Reshaping a minibinder against a thermonuclease family protein

The target is a thermonuclease family protein: MNEYSYKPDQVKSILVKEKSNDNDLELVKVIKVIDGDTIVVSDGRSVRLIGVNTPECSFYKIEPYGIQAKKYTTYKLLGKSVWLQRDVSEVDRYHRSLRIVWLEKPVKRMDIDEIREKMFNAQLVLDGVAEAVSYYPDVTYGHCLGWLMGEAKGRGMGMWG

The starting binder has 63 residues: SEEDEERMANIIREFFELMRSSSLTKAERRELNRLQMAAMRALKKGNEAAYQKAVKEFRAFRR

Folding the sequences together gives this model.
């Protein structure tokens, strides 16, 4: 059975936190795309997208879908203003800011229609550009993104085609 | 080269625009993916004829 890292207390606490911290969204401009799941924003921070993994180049081979993912993120984000949302962690072990990225400011952050339409992390998954992969404690959208990956696979989107 | 990078970017953008069409079957999405990869490989090898062929077939899916 596929079980996501849900616990009622964690979900309820996150929902309460989100409701009480609607002002924690940051508006930034994307000034560089490092790869499909990593960007640089106007204040110089490197931002790693929560809940997704795009294919990467290795030292010994170049992943063709890594080039695809980088160019996808480039045409969707480069030069645009986006909204950053923190989950639990501020940064990862490499000092990249861990964020959900919204193309439009969300009104209801847990509404599936808003997620599908406005959340860039979800669009990467829906278009088959990224796998959905979440790591504790940054798992608020892990179940949702896993669900959307199943849809992308079933439709043969992007790399699933 | 700058021209090859721009052509790759254009193909990839067009690919995802087409992939989102609700009228495509899974088999058609597989063929689009094959054609996109063929076009990208042709650009890496400098094979203009293969590139133009793949792009022409790819763009026939437009609706």
């Amino acid at each position: 059975m596929n079980e996501y890292s849900y616990k009622p207390d964690q979900v309820k606490s996150i929902l309460v936190k989100e409701k009480s911290n609607d002002n924690d969204l940051e508006l930034v401009k994307v000034i560089k795309v490092i790869d499909g799941d990593t960007i640089v924003v106007s204040d110089g921070r490197s931002v790693r997208l929560i809940g997704v993994n795009t294919p990467e180049c290795s030292f010994y081979k170049i992943e063709p879908y890594g080039i695809q993912a980088k160019k996808y993120t480039t045409y969707k984000l480069l030069g645009k203003s986006v909204w950053l949302q923190r989950d639990v962690s501020e940064v990862d072990r490499y000092h990249r800011s861990l964020r959900i990225v919204w193309l439009e400011k969300p009104v209801k952050r847990m509404d599936i229609d808003e997620i599908r339409e406005k959340m860039f992390n979800a669009q990467l998954v829906l278009d088959g550009v990224a796998e959905a992969v979440s790591y504790y404690p940054d798992v608020t959208y892990g179940h949702c993104l896993g669900w959307l990956m199943g849809e992308a696979k079933g439709r043969g989107m992007g790399m699933w085609g | 080269s700058e021209e090859d990078e721009e052509r790759m970017a254009n193909i990839i953008r067009e690919f995802f625009e087409l992939m989102r069409s609700s009228s495509l079957t899974k088999a058609e999405r597989r063929e689009l993916n094959r054609l996109q990869m063929a076009a990208m490989r042709a650009l890496k090898k400098g094979n203009e004829a293969a590139y133009q062929k793949a792009v022409k077939e790819f763009r026939a899916f437009r609706r």

The site combines a helical stretch of the target, from Ile67 to Lys76, with nearby Tyr65, Asp127 and Val129 and a glycine-rich loop from Gly156 to Gly161. The binder meets it with two helices. All structures and effects here are computed predictions, with no experiment to confirm them.

The first variant combines Glu5→Asp and Arg13→Lys in binder helix 1. Bearing these swaps, the binder is predicted to bind far less strongly than the start, which remains the running best. Glu5 originally forms a salt bridge with target Lys71, and Arg13 rests on target Tyr75. Both charges survive, and without a reliable pose the loss is unexplained.

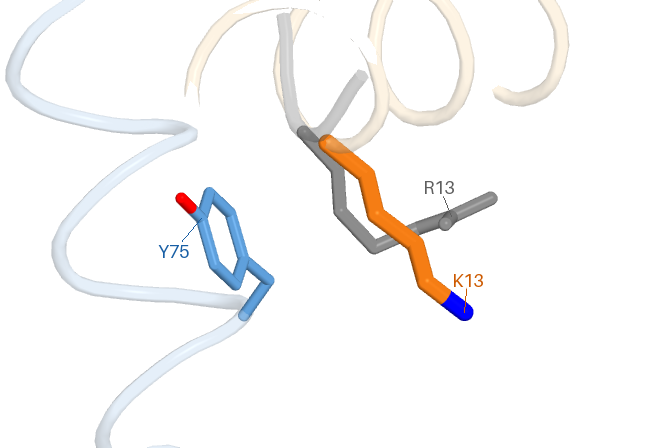
Arg13→Lys near target Tyr75, overlaid on the earlier pose, with the old side chain gray, the new orange and target residues blue. The close-ups each come from a single predicted structure, whose polar contacts are dashed; the text goes by what most predictions agree on, which may be fewer bonds.

Arg29→Lys with Met37→Phe, in helix 2, versus the running best: far weaker predicted binding. Arg29 hydrogen-bonds to the backbone of target Arg155, and Met37 lies against target Tyr65. Lysine may miss that bond, or the rigid ring may crowd Tyr65, but the variant's placement is uncertain.

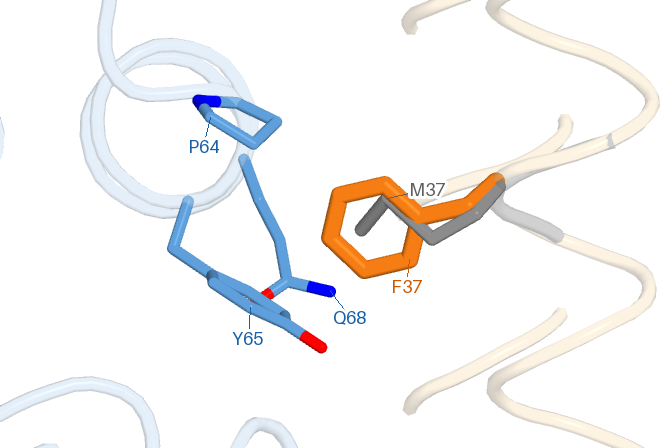
Met37→Phe overlaid on the earlier pose, beside target Pro64, Tyr65 and Gln68.

The predicted consequence of Arg13→Lys with Met37→Leu is strengthened binding, and both carry forward. Lys13 keeps the contact with target Tyr75, while Leu37 reaches target Pro64 as well as Tyr65. Branched leucine may fit these rings better, though neither swap is tested alone.

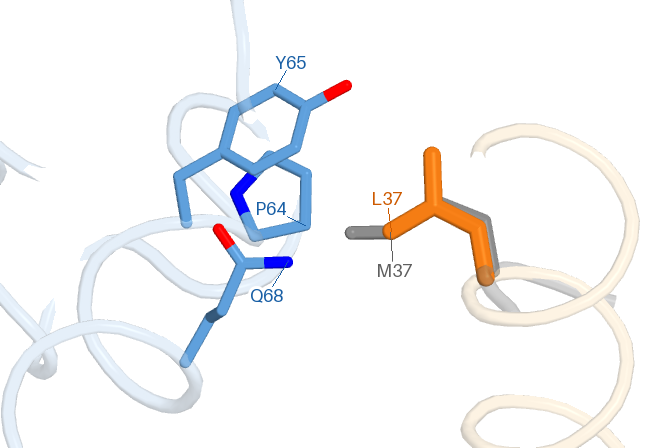
Met37→Leu beside target Pro64, Tyr65 and Gln68.

The binder with Glu5→Tyr and Leu37→Thr is predicted to fall far short of the running best. It finds no convincing pose. Tyrosine removes the charge that pairs with target Lys71, and small, polar threonine probably covers target Pro64 and Tyr65 less well.

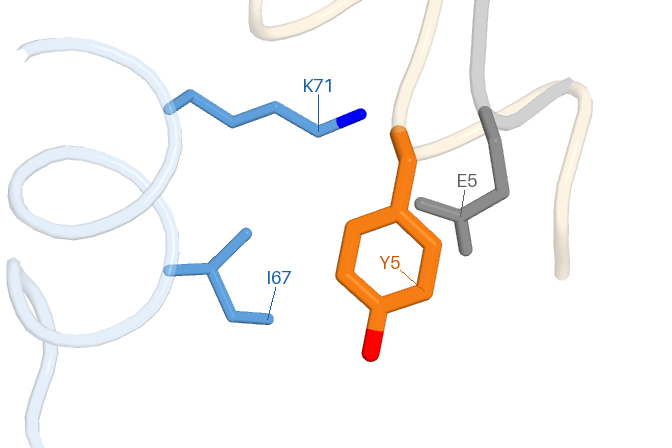
Glu5→Tyr beside target Ile67 and Lys71.

Bearing Glu5→Arg and Asn33→His, the binder is expected to bind far less strongly. Arginine brings a like charge toward target Lys71, and histidine may disrupt Asn33's hydrogen bond to target Tyr65. The new contacts cannot be assigned.

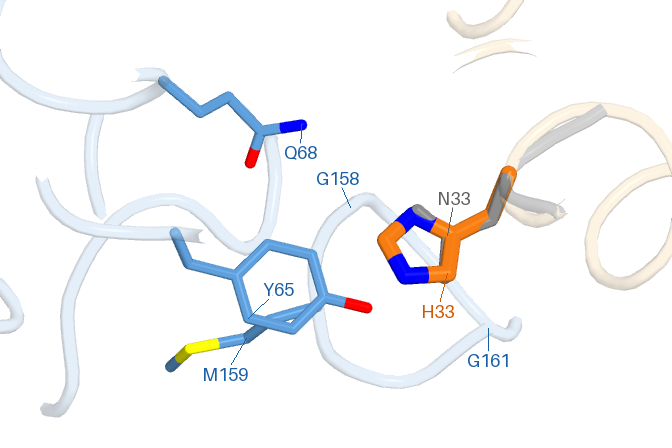
Asn33→His overlaid on the earlier pose, near target Tyr65, Gly158 and Gly161.

Ile12→Glu with Phe15→Leu versus the running best: far weaker in the model, with no settled pose. In helix 1, Ile12 sits against target Gln68 and Lys71, and Phe15 covers target Gly158. Burying a charge is costly, and leucine lacks the flat face that suits exposed glycine backbone; either could matter.

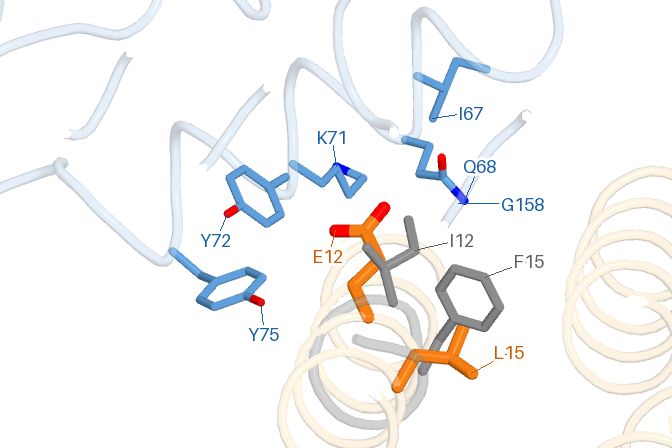
Ile12→Glu and Phe15→Leu overlaid on the earlier pose, near target Gln68, Lys71 and Gly158.

The computed consequence of Phe15→Tyr with Arg29→Leu is greatly weakened binding. Tyr15 adds a hydrogen bond to the backbone of target Gly158. Leu29, however, loses arginine's backbone bond to target Arg155 and its packing against Gly156 and Met157, merely grazing that region. Binder Gln36 also loses its bond to target Gln68. The losses appear to outweigh the gains.

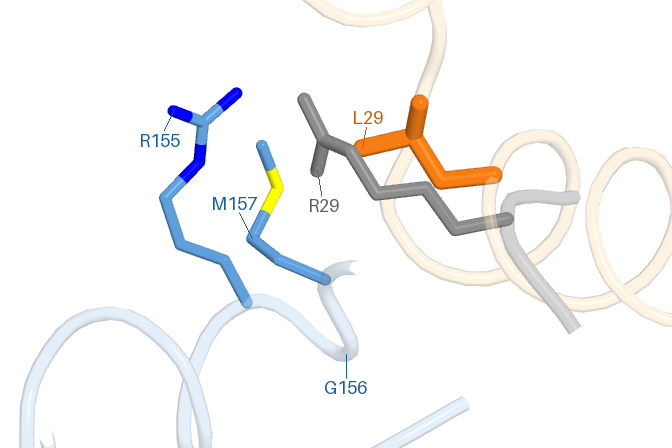
Arg29→Leu beside target Arg155, Gly156 and Met157.

The binder with Arg20→Tyr and Asn33→His underperforms the running best by a wide predicted margin. Tyrosine cannot reproduce Arg20's salt bridge to target Asp127, and histidine again replaces the partner of target Tyr65. No dependable pose emerges, and either swap could be responsible.

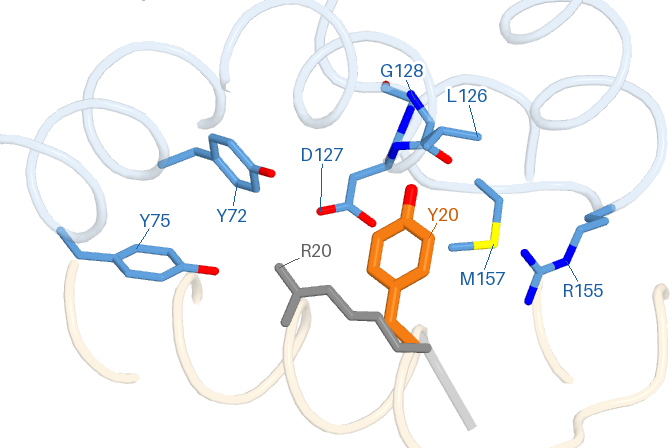
Arg20→Tyr overlaid on the earlier pose, near target Tyr72, Asp127 and Met157.

With Met40→Glu and Lys44→Gln in helix 2, the binder is predicted to bind far less strongly. Met40 leans on target Ile67, whereas Lys44 has no steady partner. Putting a charge beside isoleucine is a plausible cause, though the new geometry is unresolved.

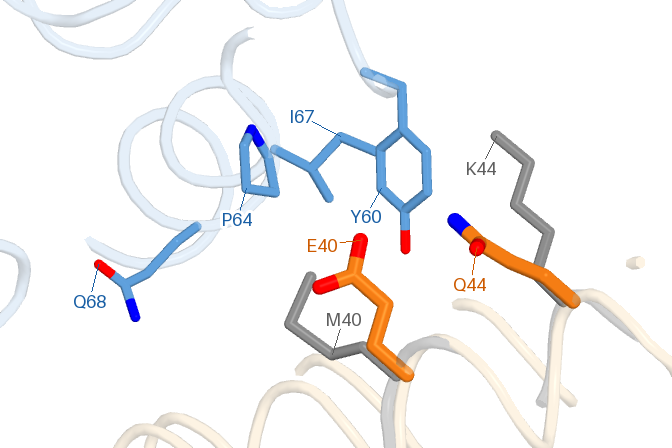
Met40→Glu and Lys44→Gln overlaid on the earlier pose, near target Pro64, Ile67 and Gln68.

Ile12→Met with Phe16→Met versus the running best: far weaker modelled binding. Phe16 nestles among target Gln68, Tyr72, Asp127 and Val129, one helical turn from Ile12. Flexible methionines keep the hydrophobic character but may lack the necessary shape, and the binder has no clear placement.

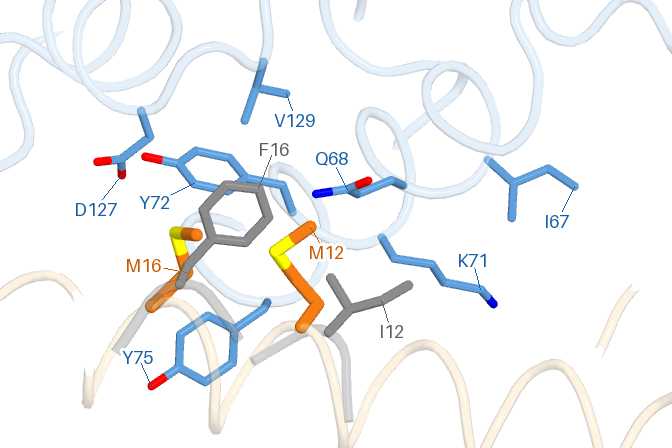
Ile12→Met and Phe16→Met among target Gln68, Lys71, Tyr72 and Val129.

The expected consequence of Lys13→Arg with Lys26→Ser is much weaker binding. Arginine restores the starting residue facing target Tyr75, while serine is probably too short to follow Lys26 along target Gly154, Arg155 and Gly156. The pose is too uncertain to confirm this.

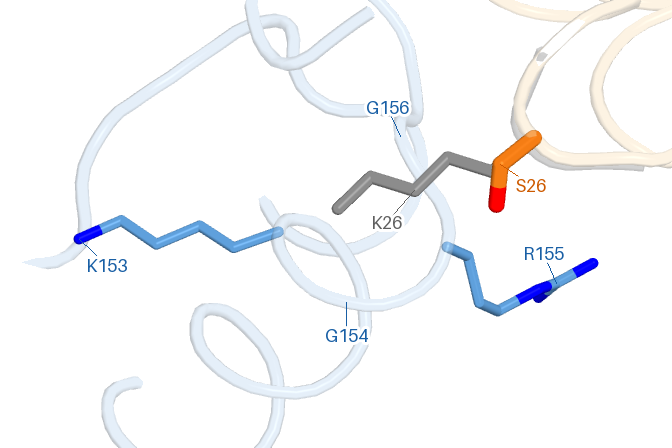
Lys26→Ser overlaid on the earlier pose, beside target Lys153 through Gly156.

The binder with Ile12→Asp and Lys44→Trp is predicted to trail the running best by far, and has no trustworthy pose. Aspartate puts a short, charged group where isoleucine meets target Gln68 and Lys71. This echoes the glutamate variant, although bulky tryptophan at the previously unengaged position 44 may contribute.

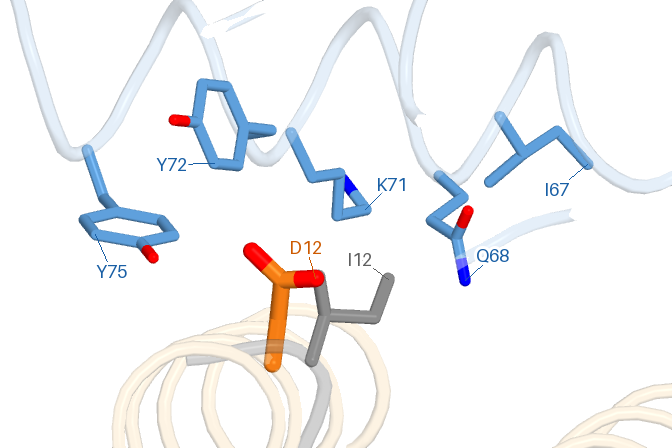
Ile12→Asp overlaid on the earlier pose, near target Gln68, Lys71 and Tyr72.

Bearing Ala9→Pro and Leu37→Met, the binder binds far less strongly in the model. Ala9 only brushes target Lys71, but proline lacks a backbone amide hydrogen and may distort helix 1. Methionine replaces the leucine that reaches target Pro64. The resulting contacts are unclear.

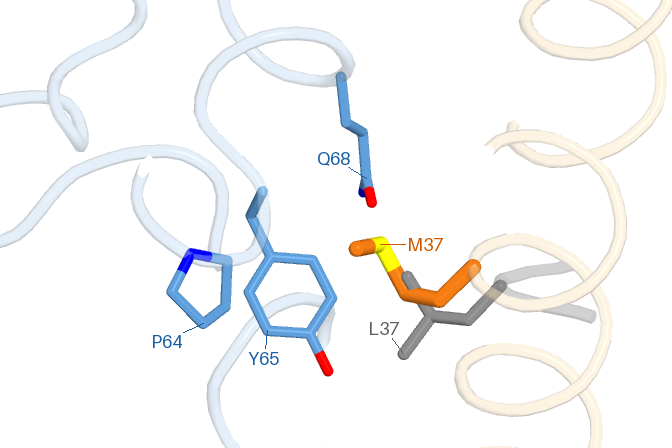
Leu37→Met beside target Pro64, Tyr65 and Gln68.

Met8→Leu with Gln36→Met versus the running best: far stronger predicted binding, so both are kept. Met8's packing against target Lys71 becomes a light touch on Ile67 and Lys71, and Gln36's hydrogen bond to target Gln68 becomes a glancing contact. Binder Met40 gains contact with Gln68, while binder Phe16 and Met19 lose target Asp127 and Met157, respectively. These contacts do not explain so large a gain.

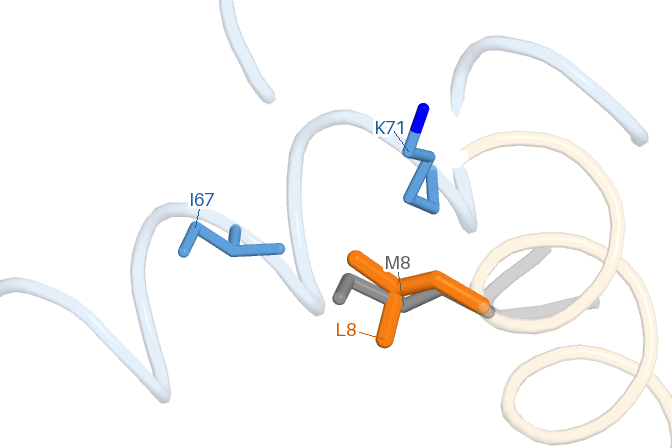
Met8→Leu beside target Ile67 and Lys71.

The predicted consequence of Glu5→Asp with Met40→Gln is strengthened binding, making this the running best. Asp5 retains the salt bridge to target Lys71. Gln40 trades packing against target Pro64, Ile67 and Gln68 for a hydrogen bond to Gln68, perhaps taking over Gln36's former role, and binder Met36 settles against target Tyr65. Asp5 also appears in the much poorer first variant, so its effect may depend on the surrounding sequence.

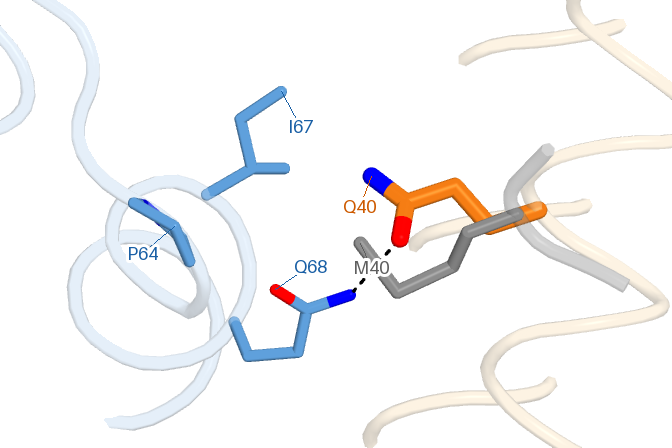
Met40→Gln beside target Pro64, Ile67 and Gln68.

The binder with Ala9→Gly and Phe15→Tyr is computed to underperform the running best greatly. Glycine loses most of the contact that Ala9 now makes with target Lys71. Tyr15 gives up phenylalanine's packing over target Gly158 and hydrogen-bonds to target Tyr65 instead, apparently a poor exchange.

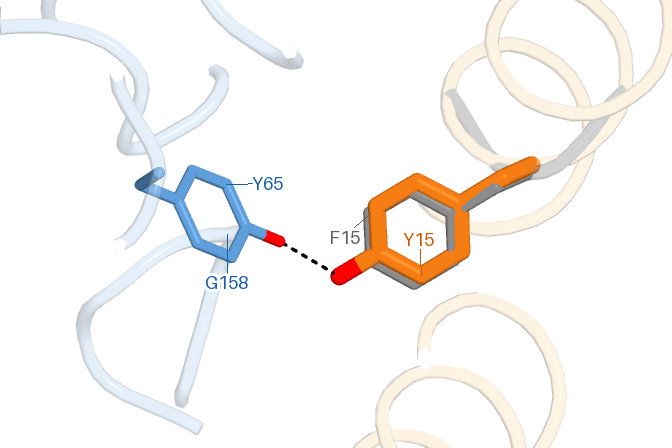
Phe15→Tyr with target Tyr65 and Gly158.

Bearing Ala9→Gly and Arg30→Lys, the binder is predicted to bind about as strongly as before, and the running best stands. Gly9 again only skims target Lys71, while Lys30 preserves arginine's contact with target Gly161. Glycine seems tolerable, which points toward Tyr15 as the previous variant's main liability.

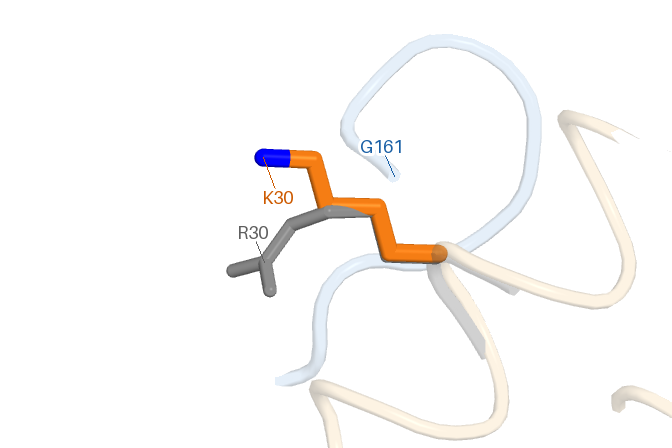
Arg30→Lys beside target Gly161.

Phe15→Tyr with Glu28→Asp versus the running best: weaker predicted binding. Neither residue at binder position 28 steadily touches the target, and Tyr15 again leaves target Gly158 for Tyr65. Target Tyr75 gains a hydrogen bond from binder Glu17 but loses contact with Phe16. The added hydroxyl is again the likelier cause.

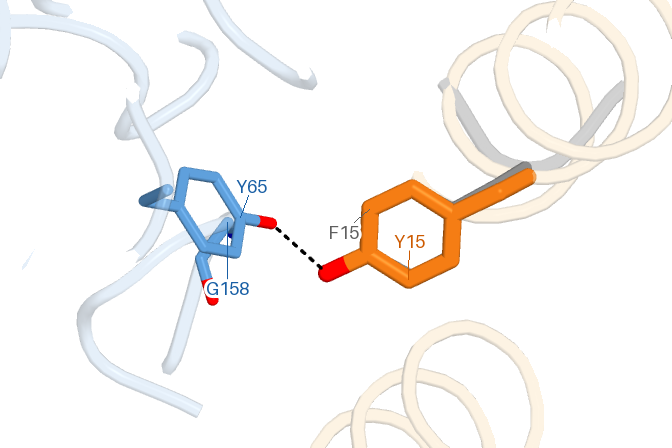
Phe15→Tyr near target Tyr65 and Gly158.

The overall best design carries Glu5→Asp, Met8→Leu, Arg13→Lys, Gln36→Met, Met37→Leu and Met40→Gln, and is predicted to bind far more strongly than the start, with a confidently modelled interface: SEEDDERLANIIKEFFELMRSSSLTKAERRELNRLMLAAQRALKKGNEAAYQKAVKEFRAFRR

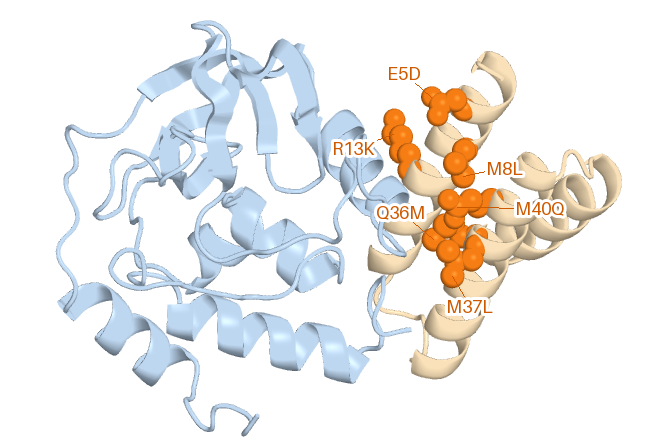
The final complex, with the target pale blue, the binder pale orange and side chains that differ from the start as orange spheres.

Against this target, the predictions favor a binder whose first helix has a shaped hydrophobic center flanked by complementary charges. Ile12 meets target Gln68 and Lys71, Phe15 covers target Gly158, and Phe16 sits among target Tyr72, Tyr75 and Val129. On either side, an acid at position 5 pairs with target Lys71 and Arg20 pairs with target Asp127, while Lys13 lies along target Tyr75.

On the second helix, they favor long side chains at 26, 29 and 30 along the target's glycine-rich loop, with lysine apparently able to replace arginine at 30. Asn33 and Gln40 supply hydrogen bonds to target Tyr65 and Gln68, with nonpolar Met36 and Leu37 between them.

Because the swaps come in pairs, individual preferences remain inferences. Still, the predictions argue against acids at binder positions 12 and 40, losing the acid at 5, proline at 9, histidine at 33, and replacing Phe15, Phe16, Arg20, Lys26 or Arg29. Every variant with Tyr15 gains a hydrogen bond yet fares worse, so the predictions favor keeping the plain phenyl ring against the target's loop.